# Side-chain edits in a minibinder against a lipocalin-like protein

The target is a lipocalin-like domain-containing protein from Bacteroidota, possibly represented here by a single domain.

Target sequence: MKQSFFFVVTMLLFTTTSFAQSLVGKWAGEFPGQNGQPALKFTLTITDNTYQFDMGMDGKADVTGSYTSDGKQITIWDTAGENTCPSDQKGVYAYTLNGDTATFTKVSDACPGRGDAPLVVKKM

Starting binder, 63 residues: QSSYFNDPFEMRNFYLNIRDALRSGEITESDLSEKELEMYKFGEKLMPRFEEKLEKAKREAAA

Structure prediction before any mutation:
Amino acid sequence: MKQSFFFVVTMLLFTTTSFAQSLVGKWAGEFPGQNGQPALKFTLTITDNTYQFDMGMDGKADVTGSYTSDGKQITIWDTAGENTCPSDQKGVYAYTLNGDTATFTKVSDACPGRGDAPLVVKKM
Amino acid sequence: QSSYFNDPFEMRNFYLNIRDALRSGEITESDLSEKELEMYKFGEKLMPRFEEKLEKAKREAAA
């Protein structure tokens, strides 16, 4: 008489879904103050294809622009605002997303209003 | 292509230093490299807006 031990190995496949963080959202950052000046806070609002930069967080965007992404780099160009570069002066930035922090590092950009320091922002 | 500054405060300092040297006659625009002149002209355009935002930030820090 064969004793069949029916060993049911319930393999719980723990699919670790990696939550891909999106650039879309509202992000906050600041420029540290110098020479007795206070830090200057800003927001960067990103949609699927646009960005808005509001320095001083007064609710009025200083620069509005458009961007494309390949998932590792964005190409940006200004479309409206008072402190813009011509829209044919495109910038290319590598970006990383780590938790609620985004970091943009210049790859190429001739616009004098976009500085060389990495831009570090945190999701609001 | 490197820039002369990393953030808006460094741009402000660059602009103000060049402006003061031009006003005093220590230099003329022809003493600036093409890149320095470009950055100076961008800073000149930016300054009214930047000073407005900075004054707002000063009022909020004092509150």

The site consists mostly of loops. On the target, hydrophobic Phe31, Leu40 and Met55 are flanked by a loop bearing Gln34 and Gln37 and an acidic patch of Asp54, Asp58, Asp62 and Glu82. Loops around target Asn83 and Pro112 complete the surface.

All structures and binding effects described here come from computation, not experiment. Each mutant is compared with the parent sequence, the best design at that point, and edits are carried forward only where stated.

## 1. Asn6Phe

Asn6Phe, in the binder's N-terminal loop, is predicted to be neutral. The ring meets target Arg114, whereas the asparagine rests against Ala117, an apparently even exchange.

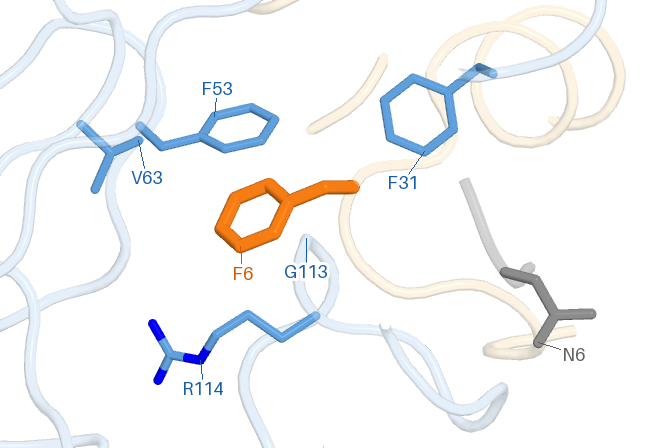
Asn6Phe with the old binder overlaid on the new pose, showing the old side chain in gray, the new in orange and target residues, including Phe31 and Arg114, in blue. The close-ups each come from a single predicted structure, whose polar contacts are dashed; only those that persist from model to model count as bonds in the text.

## 2. Leu46Gln

With Leu46Gln in helix 2, the mutant ranks higher and becomes the parent sequence. Glutamine keeps leucine's contact with target Asn83 and adds a hydrogen bond, suggesting that this amide prefers a polar partner. Binder Phe5 also gains backbone hydrogen bonds to target Pro112 and Gly115.

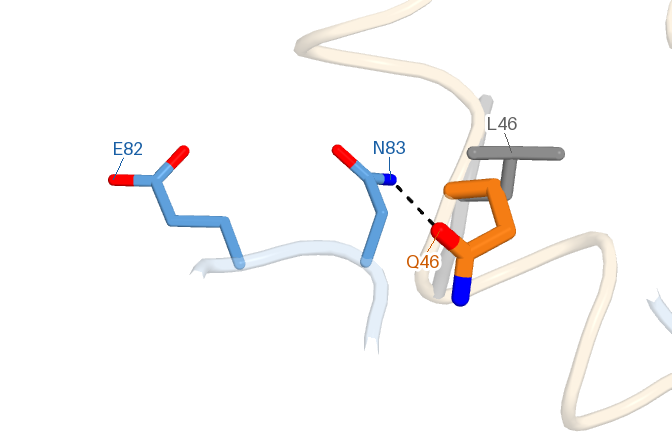
Leu46Gln beside target Glu82 and Asn83.

## 3. Asn6Tyr, Arg49Tyr, Ala57Lys

Together, Asn6Tyr, Arg49Tyr and Ala57Lys are predicted to weaken binding. In helix 2, Tyr49 hydrogen-bonds to target Asp62 but cannot reproduce arginine's salt bridges to Asp62 and Glu82. Binder Tyr6 loses hydrogen bonds to the target backbone, Lys57 remains peripheral, and the pose shifts. Lost charge pairing is a plausible cause, although it is not isolated.

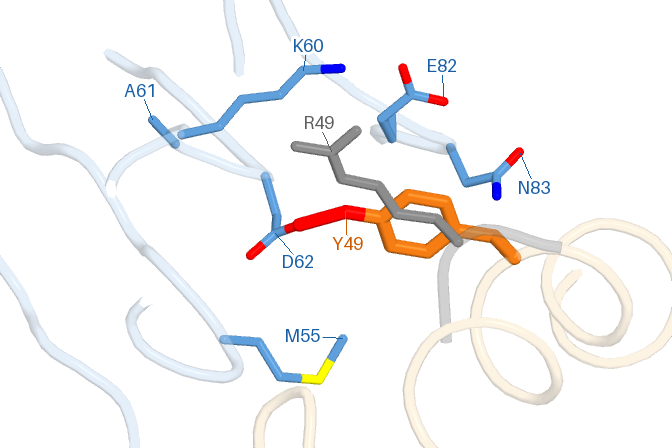
Arg49Tyr with target Met55, Asp62 and Glu82.

## 4. Asp7Ser, Phe9Tyr

Predicted affinity increases with Asp7Ser and Phe9Tyr, and both are carried forward. In helix 1, Tyr9 keeps ring contacts with target Gln34, Gln37 and Leu40 and adds a hydrogen bond to the Pro38 backbone, as its hydroxyl permits. In the binder's loop, Ser7 largely withdraws from target Phe31 and Gln34. Either edit could be responsible.

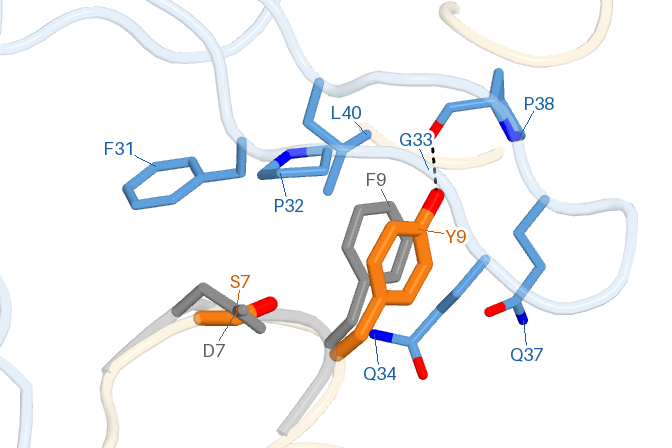
Phe9Tyr and Asp7Ser with target Phe31, Gln34, Gln37, Pro38 and Leu40.

## 5. Gln46Ser

The Gln46Ser mutant is superior by the score and replaces the parent sequence. Serine hydrogen-bonds to target Asn83 through both side chain and backbone. Its small size may let helix 2 settle closer, since binder Phe42 now reaches target Asn83 and Thr84, and binder Glu38 hydrogen-bonds to target Gln89.

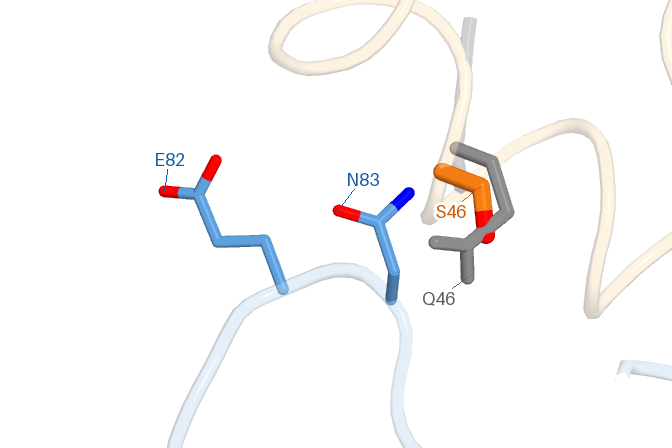
Gln46Ser beside target Glu82 and Asn83.

## 6. Tyr4Phe, Ser7Asp, Tyr9Asn

Combining Tyr4Phe, Ser7Asp and Tyr9Asn is predicted to be strongly deleterious. Without its hydroxyl, loop residue 4 loses a hydrogen bond to the target Asp109 backbone and lies among hydrophobic target residues, including Leu44 and Phe104, in a shifted pose. Binder Asp7 touches target Phe31, while the short Asn9 retains only target Gln37. Both the displaced loop and the missing ring at position 9 may contribute.

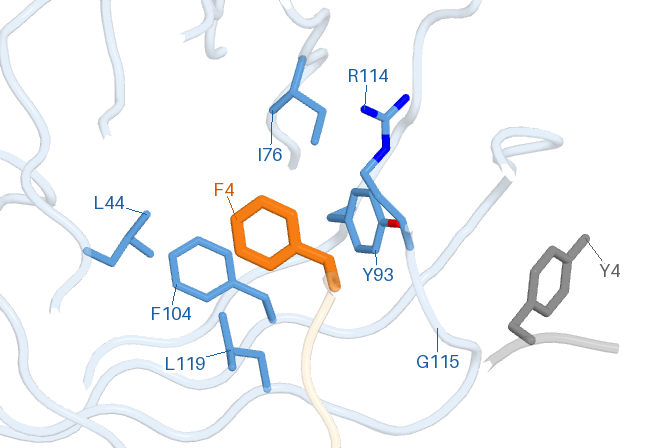
Tyr4Phe with target Leu44, Ile76, Tyr93, Phe104 and Leu119, the old binder overlaid on the new pose.

## 7. Tyr9Lys

Tyr9Lys alone ranks far lower. Lysine hydrogen-bonds to the target backbone at Pro32 and Pro38 but no longer lies against Gln34, and binder Pro8 loses target Leu40. Hydrogen bonding by a flexible chain seems a poor substitute for a broad aromatic surface.

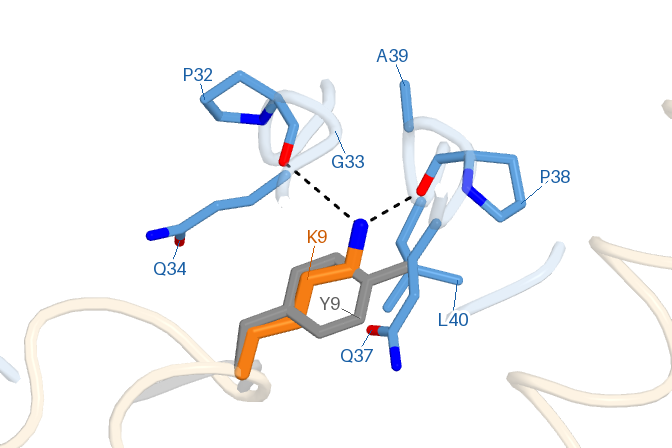
Tyr9Lys with target Pro32, Gln34, Gln37, Pro38 and Leu40.

## 8. Arg49Lys, Lys53Asp, Ala57Gly

With Arg49Lys, Lys53Asp and Ala57Gly in helix 2, predicted affinity decreases sharply. Position 53 gives up salt bridges to target Asp54, Asp58 and Asp62 and brings a negative charge to that patch. Lys49 keeps the bridge to target Asp62 but not Glu82, and Gly57 has no persistent contact. Repulsion is a likely contributor.

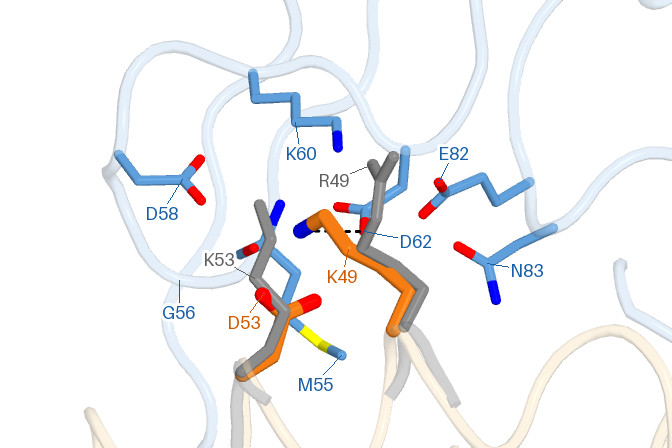
Lys53Asp and Arg49Lys facing target Asp58, Asp62 and Glu82.

## 9. Ser7Met

The loop edit Ser7Met is inferior by the score. Methionine adds contact with target Phe31 and Pro32, but binder Lys45 and Arg49 lose interactions around target Glu82 and Thr84. The local contacts do not explain the decline.

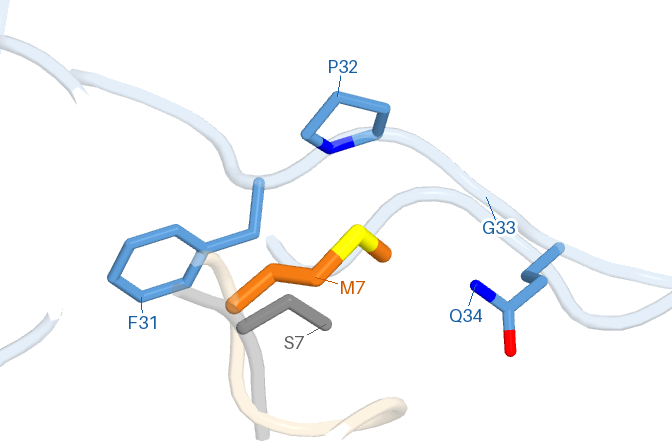
Ser7Met near target Phe31 and Pro32.

## 10. Phe50Tyr, Lys56Leu

The helix 2 pair Phe50Tyr and Lys56Leu ranks lower. Tyr50 keeps target Met55 but loses Leu40, and Leu56 lacks lysine's hydrogen bond to the target Gly56 backbone. A hydroxyl may be unwelcome at this hydrophobic patch, though the edits cannot be separated.

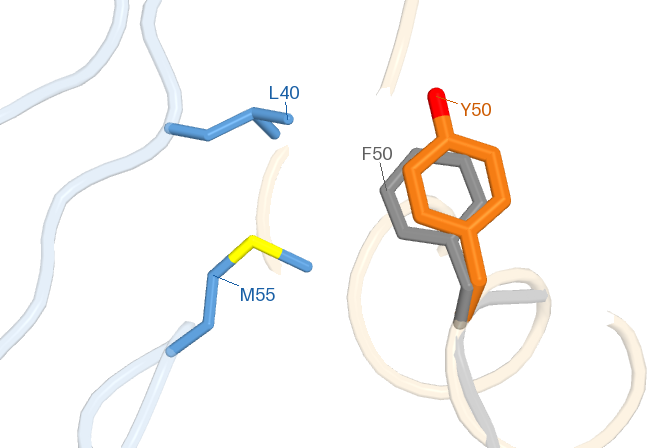
Phe50Tyr with target Leu40 and Met55.

## 11. Asn13Asp

Asn13Asp, in helix 1, leaves predicted affinity essentially unchanged, and the parent sequence stands. A glancing contact with target Gln34 becomes a hydrogen bond, while binder Arg49 loses its salt bridge to target Glu82. These changes may cancel, or both may matter little.

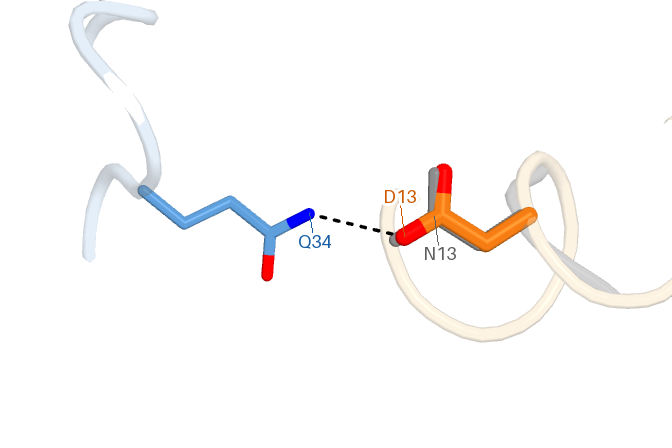
Asn13Asp beside target Gln34.

## 12. Phe42Met, Arg49Gly

Phe42Met with Arg49Gly is predicted to weaken binding greatly. In the parent sequence, Phe42 spans the target loops carrying Cys85 and Pro112, and Arg49 pairs with the acidic patch. Neither replacement holds a lasting contact, and the binder adopts a different pose, suggesting that one or both original residues anchor helix 2.

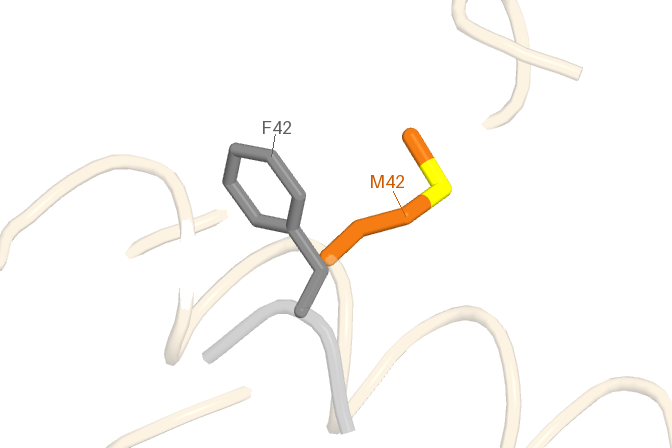
Phe42Met with the old binder overlaid on the new pose and no target residue near enough to draw.

## 13. Pro8Asn

Pro8Asn, early in helix 1, is markedly inferior by the score. Proline nestles against target Phe31, Leu40 and Met55, whereas asparagine engages none of them consistently. Binder Tyr4 and Lys35 also lose hydrogen bonds. A polar amide probably suits this nonpolar surface poorly, and proline's rigidity may also matter.

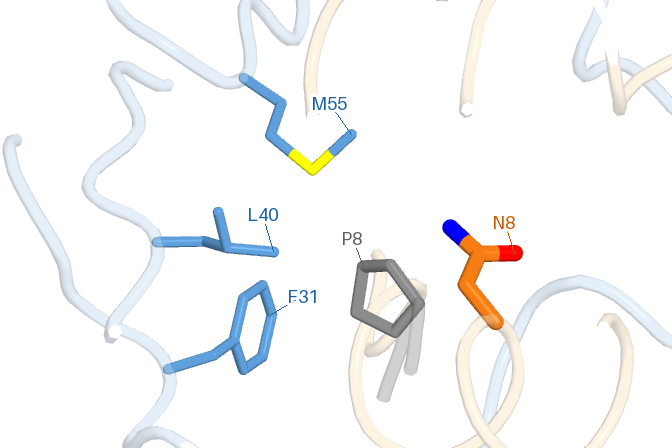
Pro8Asn with target Phe31, Leu40 and Met55.

## 14. Tyr9Phe, Gly43Ala, Ser46Leu

The combination of Tyr9Phe, Gly43Ala and Ser46Leu is predicted to be deleterious. Positions 9 and 46 revert to their starting residues and forfeit hydrogen bonds to target Pro38 and Asn83, respectively. Position 43 stays out of the interface. Phe9 touches more of the target loop, but this apparently does not compensate, consistent with mutants 2, 4 and 5.

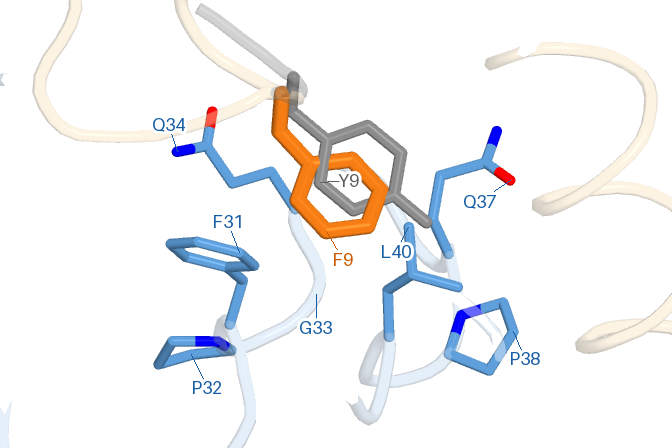
Tyr9Phe with target Phe31, Gln34, Gln37, Pro38 and Leu40.

## 15. Tyr4Ser, Asn13Asp, Lys53Val

Tyr4Ser, Asn13Asp and Lys53Val are together predicted to strengthen binding, and all enter the parent sequence. Ser4 leaves target Asp109 and hydrogen-bonds to Lys106, Asp116 and the Arg114 backbone. Val53 sits against target Met55 and Gly56 without lysine's salt bridges, but binder Arg49 now reaches target Asp58, perhaps compensating. Asp13 again bonds to target Gln34; its neutrality in mutant 11 points tentatively to the other edits.

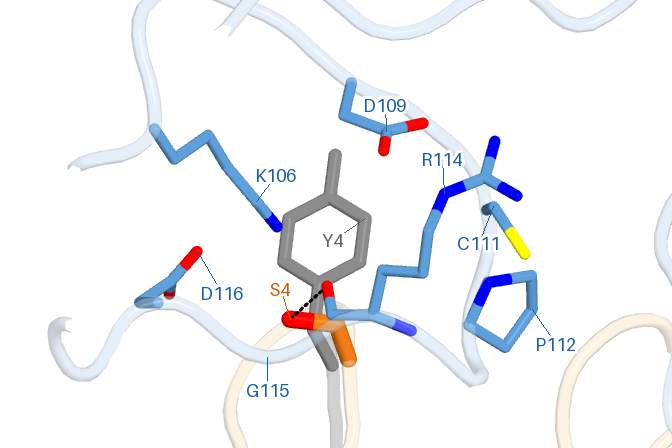
Tyr4Ser with target Lys106, Asp109, Arg114 and Asp116.

## 16. Glu38Lys, Ser46Gly, Ala57Asn

Predicted affinity decreases when helix 2 receives Glu38Lys, Ser46Gly and Ala57Asn. Lys38 trades a hydrogen bond with target Gln89 for one to the Ala110 backbone, Gly46 only grazes target Asn83, and Asn57 loses target Pro38. A cost from removing the serine hydroxyl would fit earlier mutants, but is not isolated here.

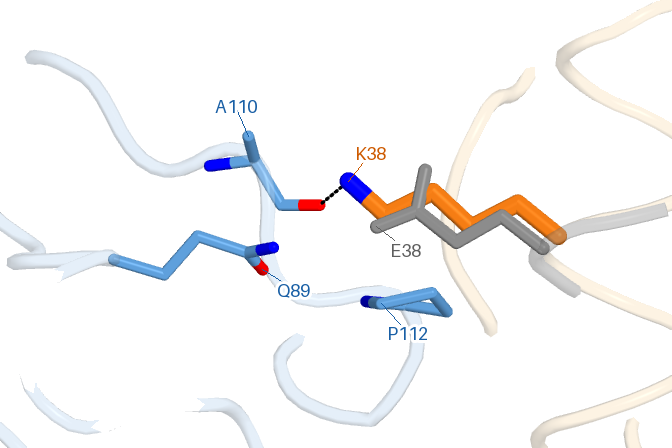
Glu38Lys with target Gln89, Ala110 and Pro112.

## 17. Tyr9Pro

The Tyr9Pro mutant ranks much lower. Proline retains only target Gln34, losing Gln37, Leu40 and the hydrogen bond to Pro38, and binder Ser4 loses its hydrogen bonds too. Besides removing the aromatic ring, a second consecutive proline may distort the start of helix 1.

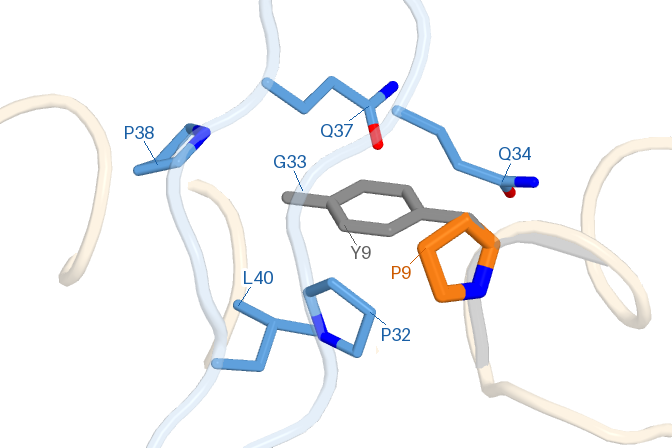
Tyr9Pro with target Gln34, Gln37, Pro38 and Leu40.

## What the predictions favor

The best design is mutant 15, which carries Tyr4Ser, Asp7Ser, Phe9Tyr, Asn13Asp, Leu46Ser and Lys53Val. It ranks far higher than the starting binder, and its interface is predicted with confidence.

Final sequence: QSSSFNSPYEMRDFYLNIRDALRSGEITESDLSEKELEMYKFGEKSMPRFEEVLEKAKREAAA

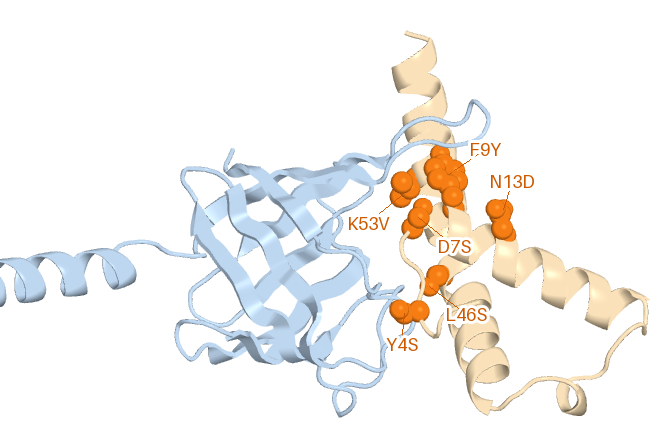
The final complex, with the target pale blue, the binder pale orange and side chains that differ from the start as orange spheres.

The clearest preferences come from single edits. The predictions favor proline at binder position 8, against target Phe31, Leu40 and Met55, and a small hydrogen-bonding residue at 46, where serine outranks glutamine and glutamine outranks leucine opposite target Asn83. Position 9 favors an aromatic ring, probably best supplied by tyrosine, which also bonds to the target Pro38 backbone.

Combined edits suggest, less firmly, keeping binder Phe42 between the target loops, Arg49 at the acidic patch and Phe50 near the hydrophobic patch. They also support a small polar residue at position 4, and valine at 53 when Arg49 is present.

The predictions disfavor asparagine at binder position 8, lysine or proline at 9, methionine at 7 and, probably, negative charge at 53. Extra contact alone is not reliably rewarded: the favored binder presents nonpolar surface to the target's hydrophobic patch, positive charge to its carboxylates and well-placed hydroxyls to its loops.